An exposed phenylalanine stands out at the binding site of this target, a bacterial CopC domain-containing protein. The starting design, a 94-residue minibinder, sets part of its β-sheet against that ring. Nothing here is measured: the structures are computed, and each verdict on binding comes from a prediction of interface quality.

Target sequence: MRTSLAIAALLGLLGSQAAVPHAFPEQAEPRVGAVTDGLPSQVRIWFDADLEPAFSTLRVLDAQGRQVNRDPGQVNAEQERLLEARLPPLPPGVYHVFWRVIARDGHATEGDYTFTVGR

Starting binder sequence: MSERFRRFRERQSRFVSDEVLEKFLERFPEEKFERLQEALVRRGLLAPPGEPGSDFFVVESSDGSWYVVLPNPDGGTSVLRFPNEEALDEFIRQ

Here is the predicted structure of the unmutated complex.
């Protein structure tokens, strides 16, 4: 039962969306889990599909949960697959990136990861 | 190491740090990659090895979910979600 349901559910879900892309991240700077070699000036995430600029968000939080990105994250005007946010000079520590994007097909995708600013 | 697994690793490395990738590969070695590829091809979800559209991407989320990201024949991507590694392993076996 579970095996059959899982296969059918996955195929049915994929089939209901027709051949339009979901935006899923394929590259990040800093990379997921990286310890940076210096002070990053921004977080950048490249997706495998074009993003809707409205409602796409990027937040970078410090270990205390305080947002540190100076401006709201936004889709790059010249690269519609790139979501980015500028950073002030950050003290050493672990930072949490929370992202949410909407692809052209209207589906939302979200995730989170960390990176570390080294000494 | 096969060329396809090398491309798989290269694609993963653009997203995750080298340390994260090496830890991931301890649990997802080339043999498991090949078995998943075979399971995907057997189910008609992935093009056969050596053809366009035969590459795929795998992500383990921090909540323990696994995602397999597949190319669509007409462009774009499709995503298979497994709530845990055991579910992925069962999919591979069947």
């Amino acid at each position: 039962m579970r095996t059959s349901l899982a296969i059918a559910a996955l195929l049915g879900l994929l089939g209901s969306q027709a051949a339009v892309p979901h935006a899923f991240p394929e590259q990040a700077e800093p990379r997921v889990g990286a310890v940076t070699d210096g002070l990053p000036s921004q977080v950048r995430i490249w997706f495998d599909a074009d993003l809707e600029p409205a409602f796409s968000t990027l937040r970078v939080l410090d270990a205390q949960g305080r947002q540190v990105n100076r401006d709201p994250g936004q889709v790059n005007a010249e690269q519609e697959r790139l979501l980015e946010a500028r950073l002030p000079p950050l003290p050493p520590g672990v930072y949490h990136v929370f992202w949410r994007v909407i692809a052209r097909d209207g589906h939302a995708t979200e995730g989170d990861y960390t990176f570390t600013v080294g000494r | 190491m096969s060329e396809r697994f090398r491309r798989f690793r290269e694609r993963q490395s653009r997203f995750v740090s080298d340390e994260v990738l090496e830890k991931f590969l301890e649990r997802f070695p080339e043999e498991k990659f090949e078995r998943l590829q075979e399971a995907l091809v057997r189910r008609g979800l992935l093009a056969p090895p050596g053809e366009p559209g035969s590459d795929f991407f795998v992500v383990e989320s921090s909540d323990g979910s696994w995602y397999v990201v597949l190319p669509n024949p007409d462009g774009g991507t499709s995503v298979l979600r497994f709530p845990n590694e055991e579910a992925l392993d069962e999919f591979i076996r069947q």

In the starting model, binder Tyr67, Val69 and Val79 surround the phenylalanine, target Phe24, while binder Thr77 hydrogen-bonds to target His22 and Asp48. The binder stretch from Ser13 to Asp18 runs along target residues between Pro25 and Ala34. All edits are made in the binder.

## Variant 1: F15W and V79A

Together, F15W and V79A are predicted to strengthen binding over the starting design. In the binder's first helix, Trp15 keeps the old ring's contacts with target Pro25, Gln27, Ala28 and Val32, along with the backbone hydrogen bond to Val32. It gives up target Glu26 and reaches Tyr113, plausibly because an indole spans more surface than a phenyl ring.

On the binder's third strand, the smaller Ala79 still touches target Phe24 and adds a backbone hydrogen bond with target Val20. The pose shifts, and binder Arg11 meets target Glu26. Either edit could be responsible for the gain, and both enter the running best.

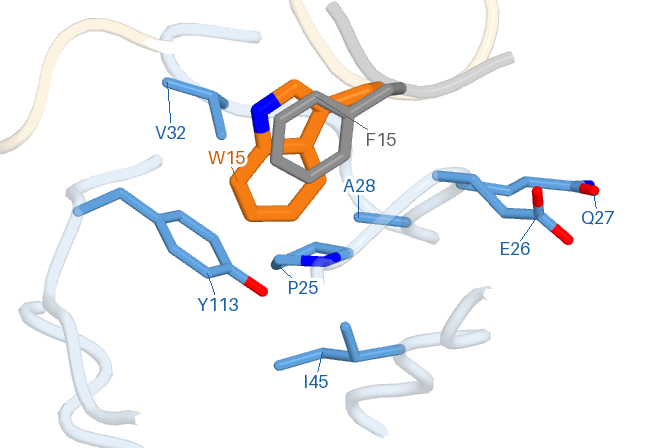
F15W among target Pro25, Glu26, Gln27, Ala28, Val32 and Tyr113, with the old side chain gray, the new one orange and target residues blue. Each close-up shows one of several predicted models, with close polar atoms joined by dashes; a bond that most other predictions lack is treated as absent in the text.

## Variant 2: V16L and F57N

With V16L and F57N, the modelled interface improves. Binder Leu16, in the loop after the first helix, rests on target Val32 as valine does, and its longer side chain may fit that nonpolar neighbor better. On the first strand, binder Phe57 only grazes target Asp48, and Asn57 has no lasting contact. Elsewhere, binder Ala79 gains target His22, while binder Arg11 loses its packing and salt bridge with target Glu26. The two edits carry forward together, their separate effects unresolved.

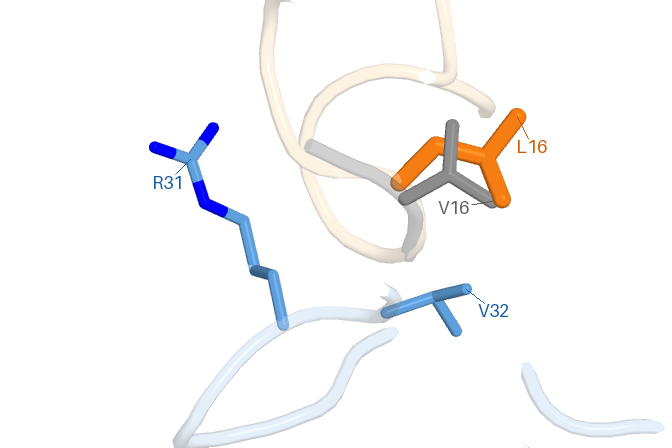
V16L beside target Arg31 and Val32.

## Variant 3: L16V and Y67W

The pair L16V and Y67W is predicted to weaken binding. Binder Val16 still touches target Val32. On the second strand, binder Trp67 keeps the tyrosine's contact with target Phe24 and adds His22, so touching more residues is no guarantee of a gain. The cost may come from shortening residue 16, from fitting a bulkier ring at 67, or from both. Neither edit is kept.

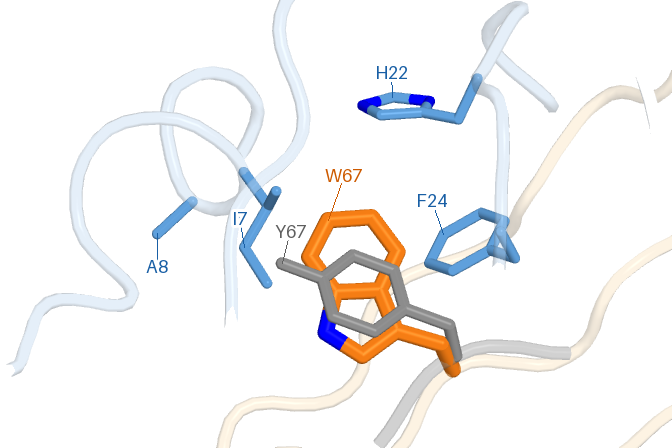
Y67W with target His22 and Phe24, along with Ile7 and Ala8.

## Variant 4: D18W, Y67L and E90A

Combining D18W, Y67L and E90A makes the modelled interface deteriorate sharply. Binder Asp18, in the second helix, forms a salt bridge with target Arg31, whereas the uncharged Trp18 finds no stable partner. Binder Leu67 stays on target Phe24, and position 90 has no regular contact in either form. Binder Val20 also loses target Val32, and binder Ala79 loses target His22. The missing charge pair is a likely contributor, though removing the aromatic ring at 67 may matter too. The running best stands.

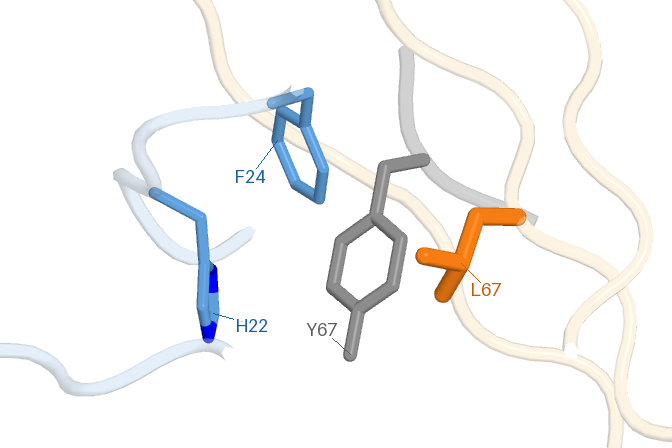
Y67L next to target His22 and Phe24.

## Variant 5: E90Q

On its own, E90Q leaves predicted binding about the same. Neither glutamate nor glutamine at this position in the binder's fourth helix holds a contact with the target, which may be why the charge matters little. Contacts from binder Ser78 to target Ala19 and from binder Ala79 to target His22 disappear without evident cost. The edit is not retained.

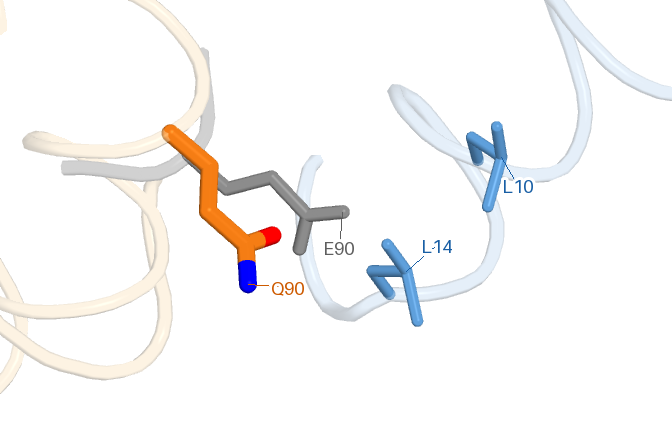
E90Q shown with target Leu10 and Leu14.

## Variant 6: R14T

The single edit R14T is strongly disfavored by the calculation. In the running best, Arg14 of the binder's first helix lies against target Gln27 and shares a backbone hydrogen bond with target Ala28. With threonine there, the binder cannot be placed reliably, so its new contacts are unknown. A short, β-branched side chain may both lose the packing and disturb the helical backbone that meets Ala28. Binder Arg14 stays.

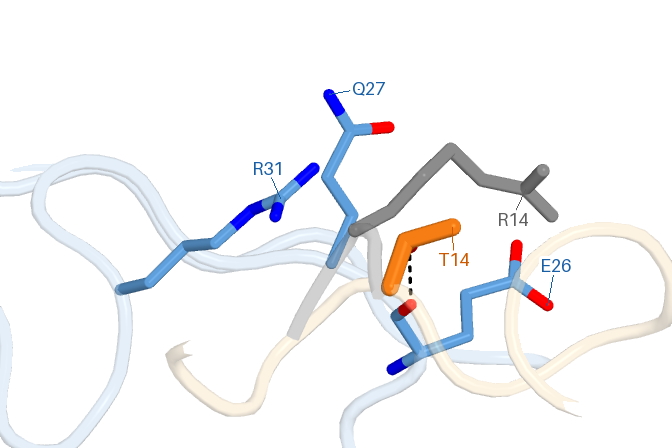
R14T near target Glu26, Gln27 and Arg31.

## Variant 7: L16W, S17L and D18W

Three adjacent edits, L16W, S17L and D18W, are predicted to diminish binding greatly. Before the change, binder Ser17 hydrogen-bonds to the backbone of target Val32 and sits against Gly33 and Ala34. On either side, binder Leu16 covers target Val32 and binder Asp18 pairs with target Arg31. The variant yields no trustworthy pose. It removes a hydroxyl and a negative charge while adding bulk, which probably suits this close approach poorly, but no single edit can be blamed. All three are dropped.

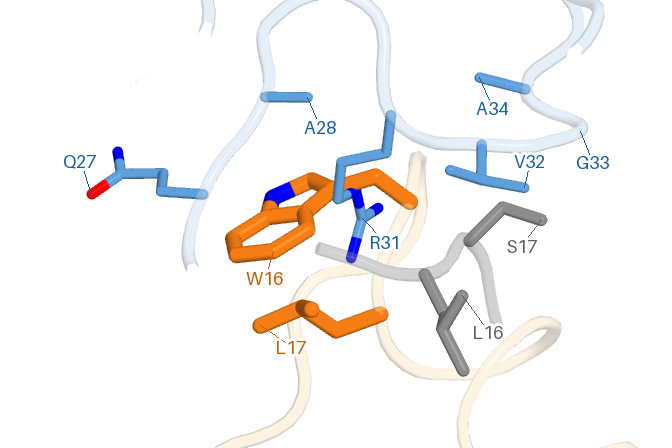
S17L and L16W, with the variant laid onto the earlier design's pose, near target Arg31, Val32, Gly33 and Ala34.

## Variant 8: L16V, S17P and D18E

With L16V, S17P and D18E, binding is predicted to weaken severely. The binder's placement is again uncertain, leaving only the old contacts with target Arg31 through Ala34 to reason from. Proline at binder position 17 has neither a backbone NH nor a hydroxyl, so it cannot donate hydrogen bonds to target Val32. Binder Glu18 keeps the charge but extends its reach, and Val16 offers less nonpolar surface. Proline is a plausible cause, although it is not tested alone. The running best is unchanged.

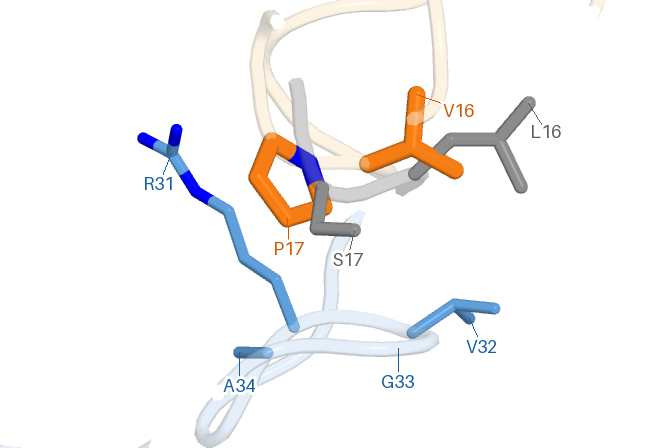
S17P and L16V alongside target Arg31, Val32, Gly33 and Ala34.

## Variant 9: D18T, V20L and F82L

The set D18T, V20L and F82L is disfavored by the calculation. Binder Thr18 loses the salt bridge to target Arg31. In the same helix, binder Leu20 keeps valine's contact with target Val32 and extends to Gly33, while binder position 82 has no consistent contact before or after. The pose also moves. As in variant 4, losing the charge pair may account for the decline, and the edits are set aside.

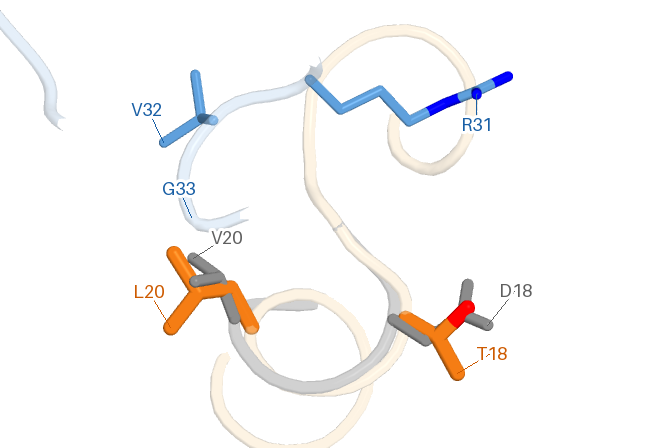
V20L and D18T with target Arg31, Val32 and Gly33.

## Variant 10: L16E

The modelled interface deteriorates with L16E alone. Binder Glu16 still touches target Val32 and, in a shifted pose, gains a backbone hydrogen bond to target Arg31, but forms no salt bridge with it. A carboxylate is probably a poorer neighbor for valine than leucine's hydrocarbon is. This agrees with the preference for leucine suggested by variants 2 and 3, and binder Leu16 remains.

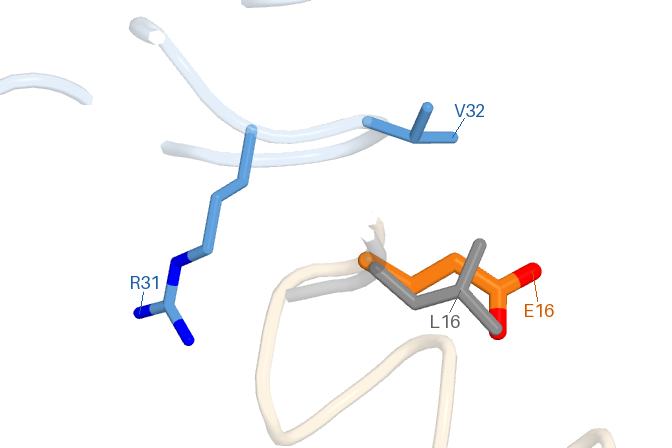
L16E next to target Arg31 and Val32.

## Variant 11: V20E and T77Q

Introducing V20E and T77Q is predicted to diminish binding by a wide margin. In the running best, binder Val20 lies on target Val32, and binder loop residue Thr77 only brushes target Pro21, His22 and Asp48. No dependable arrangement emerges for the variant. Placing a charge beside target Val32 may be costly, as variant 10 suggests, but an effect of the glutamine cannot be excluded. Neither edit carries forward.

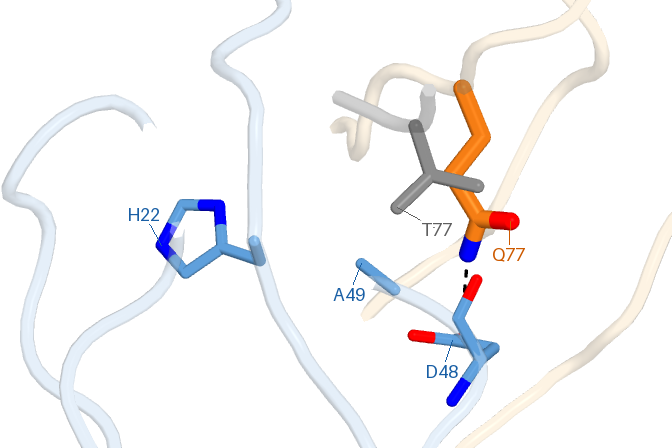
T77Q near target His22, Asp48 and Ala49.

## Variant 12: T77H and L80T

The calculation heavily disfavors T77H with L80T. Binder Leu80, on the third strand, ordinarily rests against target Ala19, and the edited complex is too uncertain for its contacts to be read. Threonine may remove useful nonpolar packing at 80, or histidine may fit badly where binder Thr77 skims the target. The variant cannot distinguish these explanations, and the running best holds.

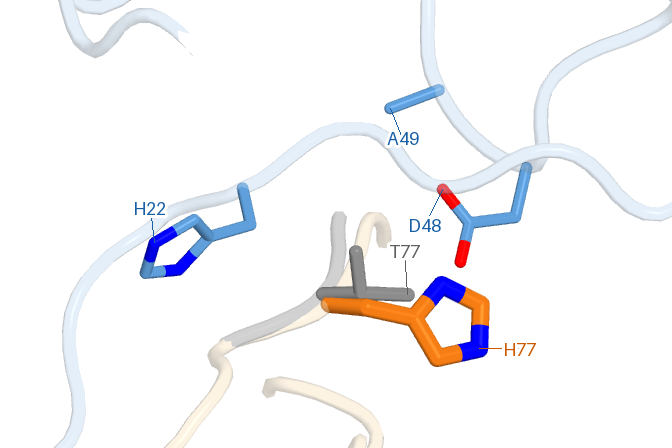
T77H, with the variant superimposed on the earlier design's pose, beside target His22, Asp48 and Ala49.

## Variant 13: T77L and F82H

Predicted binding is essentially unchanged by T77L and F82H. Binder Leu77 settles against target Asp48 in place of threonine's glancing contacts, and binder His82 just reaches target Ser16. Unless the two effects cancel, position 77 can accept a larger side chain, so size there is unlikely to explain variants 11 and 12 by itself. The edits are not adopted.

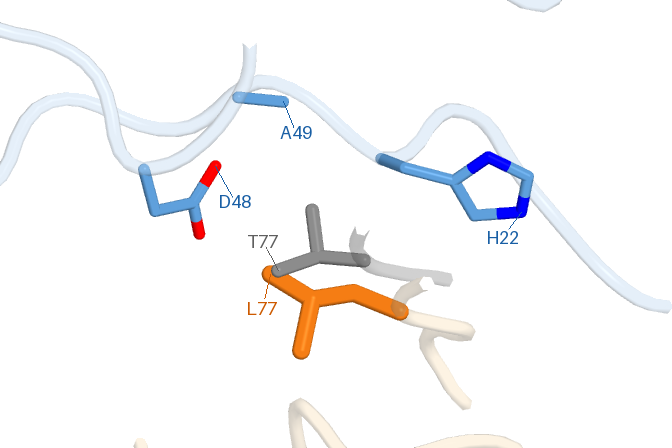
T77L with target His22, Asp48 and Ala49.

## Variant 14: S61F

S61F is predicted to boost binding. On the binder's first strand, Ser61 makes only marginal contact with target Glu110, whereas Phe61 lies against target Phe24, Trp99 and Thr109. The ring appears to cover an aromatic patch that serine is too small and polar to use. The gain comes despite three lost contacts, from binder Val20, Ser78 and Ala79 to target Val32, Ala19 and His22, respectively. As the sole edit, S61F earns the credit and joins the running best.

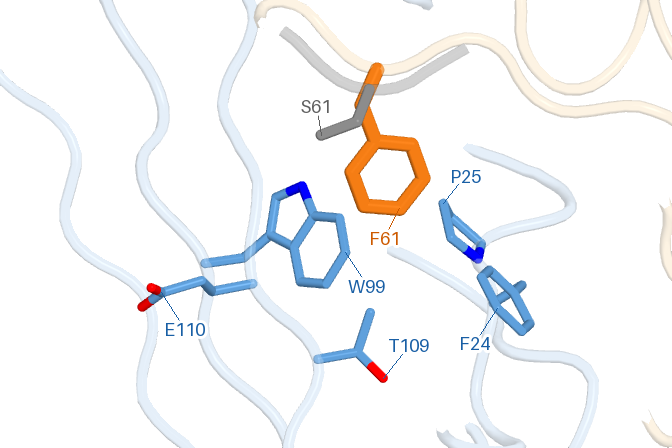
S61F among target Phe24, Pro25, Trp99, Thr109 and Glu110.

## Variant 15: S62T

With S62T, the modelled interface is about as good as before. Binder Thr62, in a loop, preserves serine's hydrogen bond to target Asp112 and adds some packing against it as the pose shifts. The shared hydroxyl seems to be the useful feature, with little benefit from the extra methyl group. The running best keeps Ser62.

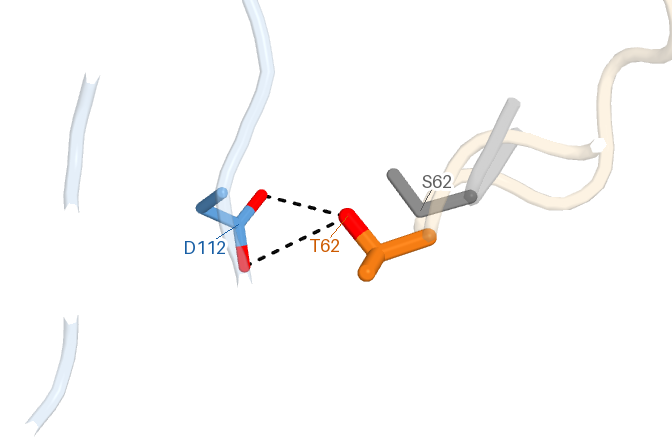
S62T beside target Asp112.

## Variant 16: F91S

The calculation is largely indifferent to F91S. Binder Phe91, in the fourth helix, leans on target Gln17, and Ser91 gives up that contact. Removing a whole ring with so little effect suggests that this contact is peripheral. The edit is not carried forward.

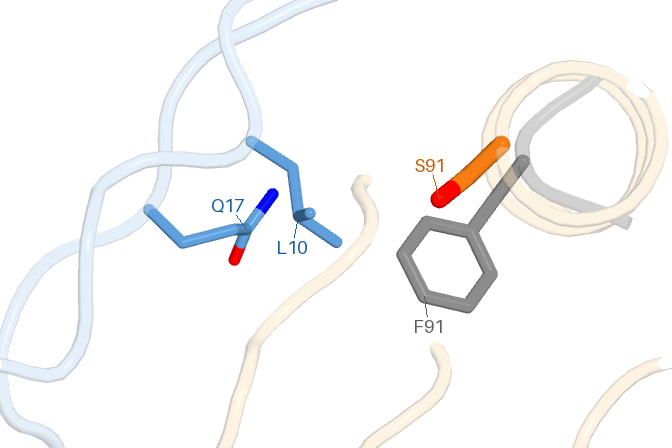
F91S shown with target Leu10 and Gln17.

## Variant 17: S78D, R81W and F91W

The combination of S78D, R81W and F91W is predicted to strengthen binding. On the third strand, binder Arg81 rests on target Val20, while Trp81 instead makes a backbone hydrogen bond with target Ser16. Binder Asp78 trades a faint contact with target His22 for one with target Val20, and binder Trp91 leaves target Gln17 to graze Ser16. The new hydrogen bond may help, but it does not require tryptophan, so the contacts do not reveal which side chain matters. All three edits are kept.

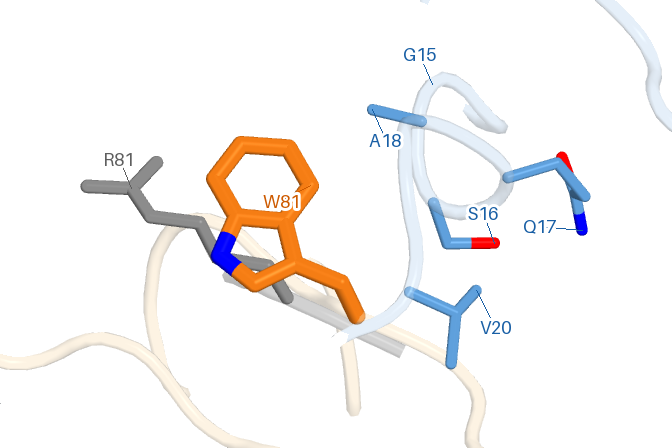
R81W near target Gly15, Ser16, Gln17, Ala18 and Val20.

## The resulting design

Variant 17 is the best overall, carrying F15W, V16L, F57N, S61F, S78D, V79A, R81W and F91W. Its interface is modelled with confidence, and the calculation favors it by far over the start.

Final binder sequence: MSERFRRFRERQSRWLSDEVLEKFLERFPEEKFERLQEALVRRGLLAPPGEPGSDFNVVEFSDGSWYVVLPNPDGGTDALWFPNEEALDEWIRQ

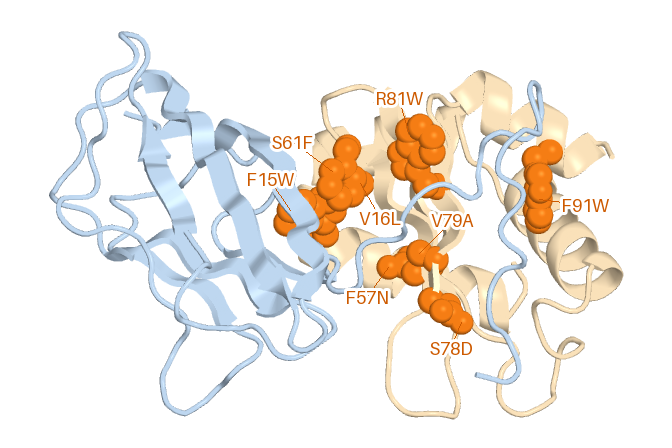
The whole final complex, with the target pale blue, the binder pale orange and side chains that differ from the start as orange spheres.

## What the target wants

The predictions favor a binder that holds two neighboring surfaces. Along target Pro25 to Ala34, binder residues 13 to 18 supply backbone hydrogen bonds and closely fitted side chains. Single edits support binder Arg14 over threonine and nonpolar Leu16 over glutamate. Combined edits suggest a large aromatic at binder position 15, a small hydrogen-bond donor at 17, and aspartate at 18 to pair with target Arg31.

Around target Phe24, the predictions favor aromatic and nonpolar cover from binder Phe61, Tyr67, Val69 and Ala79. The clearest evidence is for Phe61, which also reaches target Trp99. At the margins, the favored design offers a hydroxyl at binder position 62 to target Asp112 and the backbone at 81 to target Ser16, while binder positions 90 and 91 appear tolerant.

The calculations argue against putting acidic side chains against target Val32, introducing bulk or proline at binder position 17, or giving up the salt bridge to target Arg31, though the last two cautions rest entirely on variants with several edits.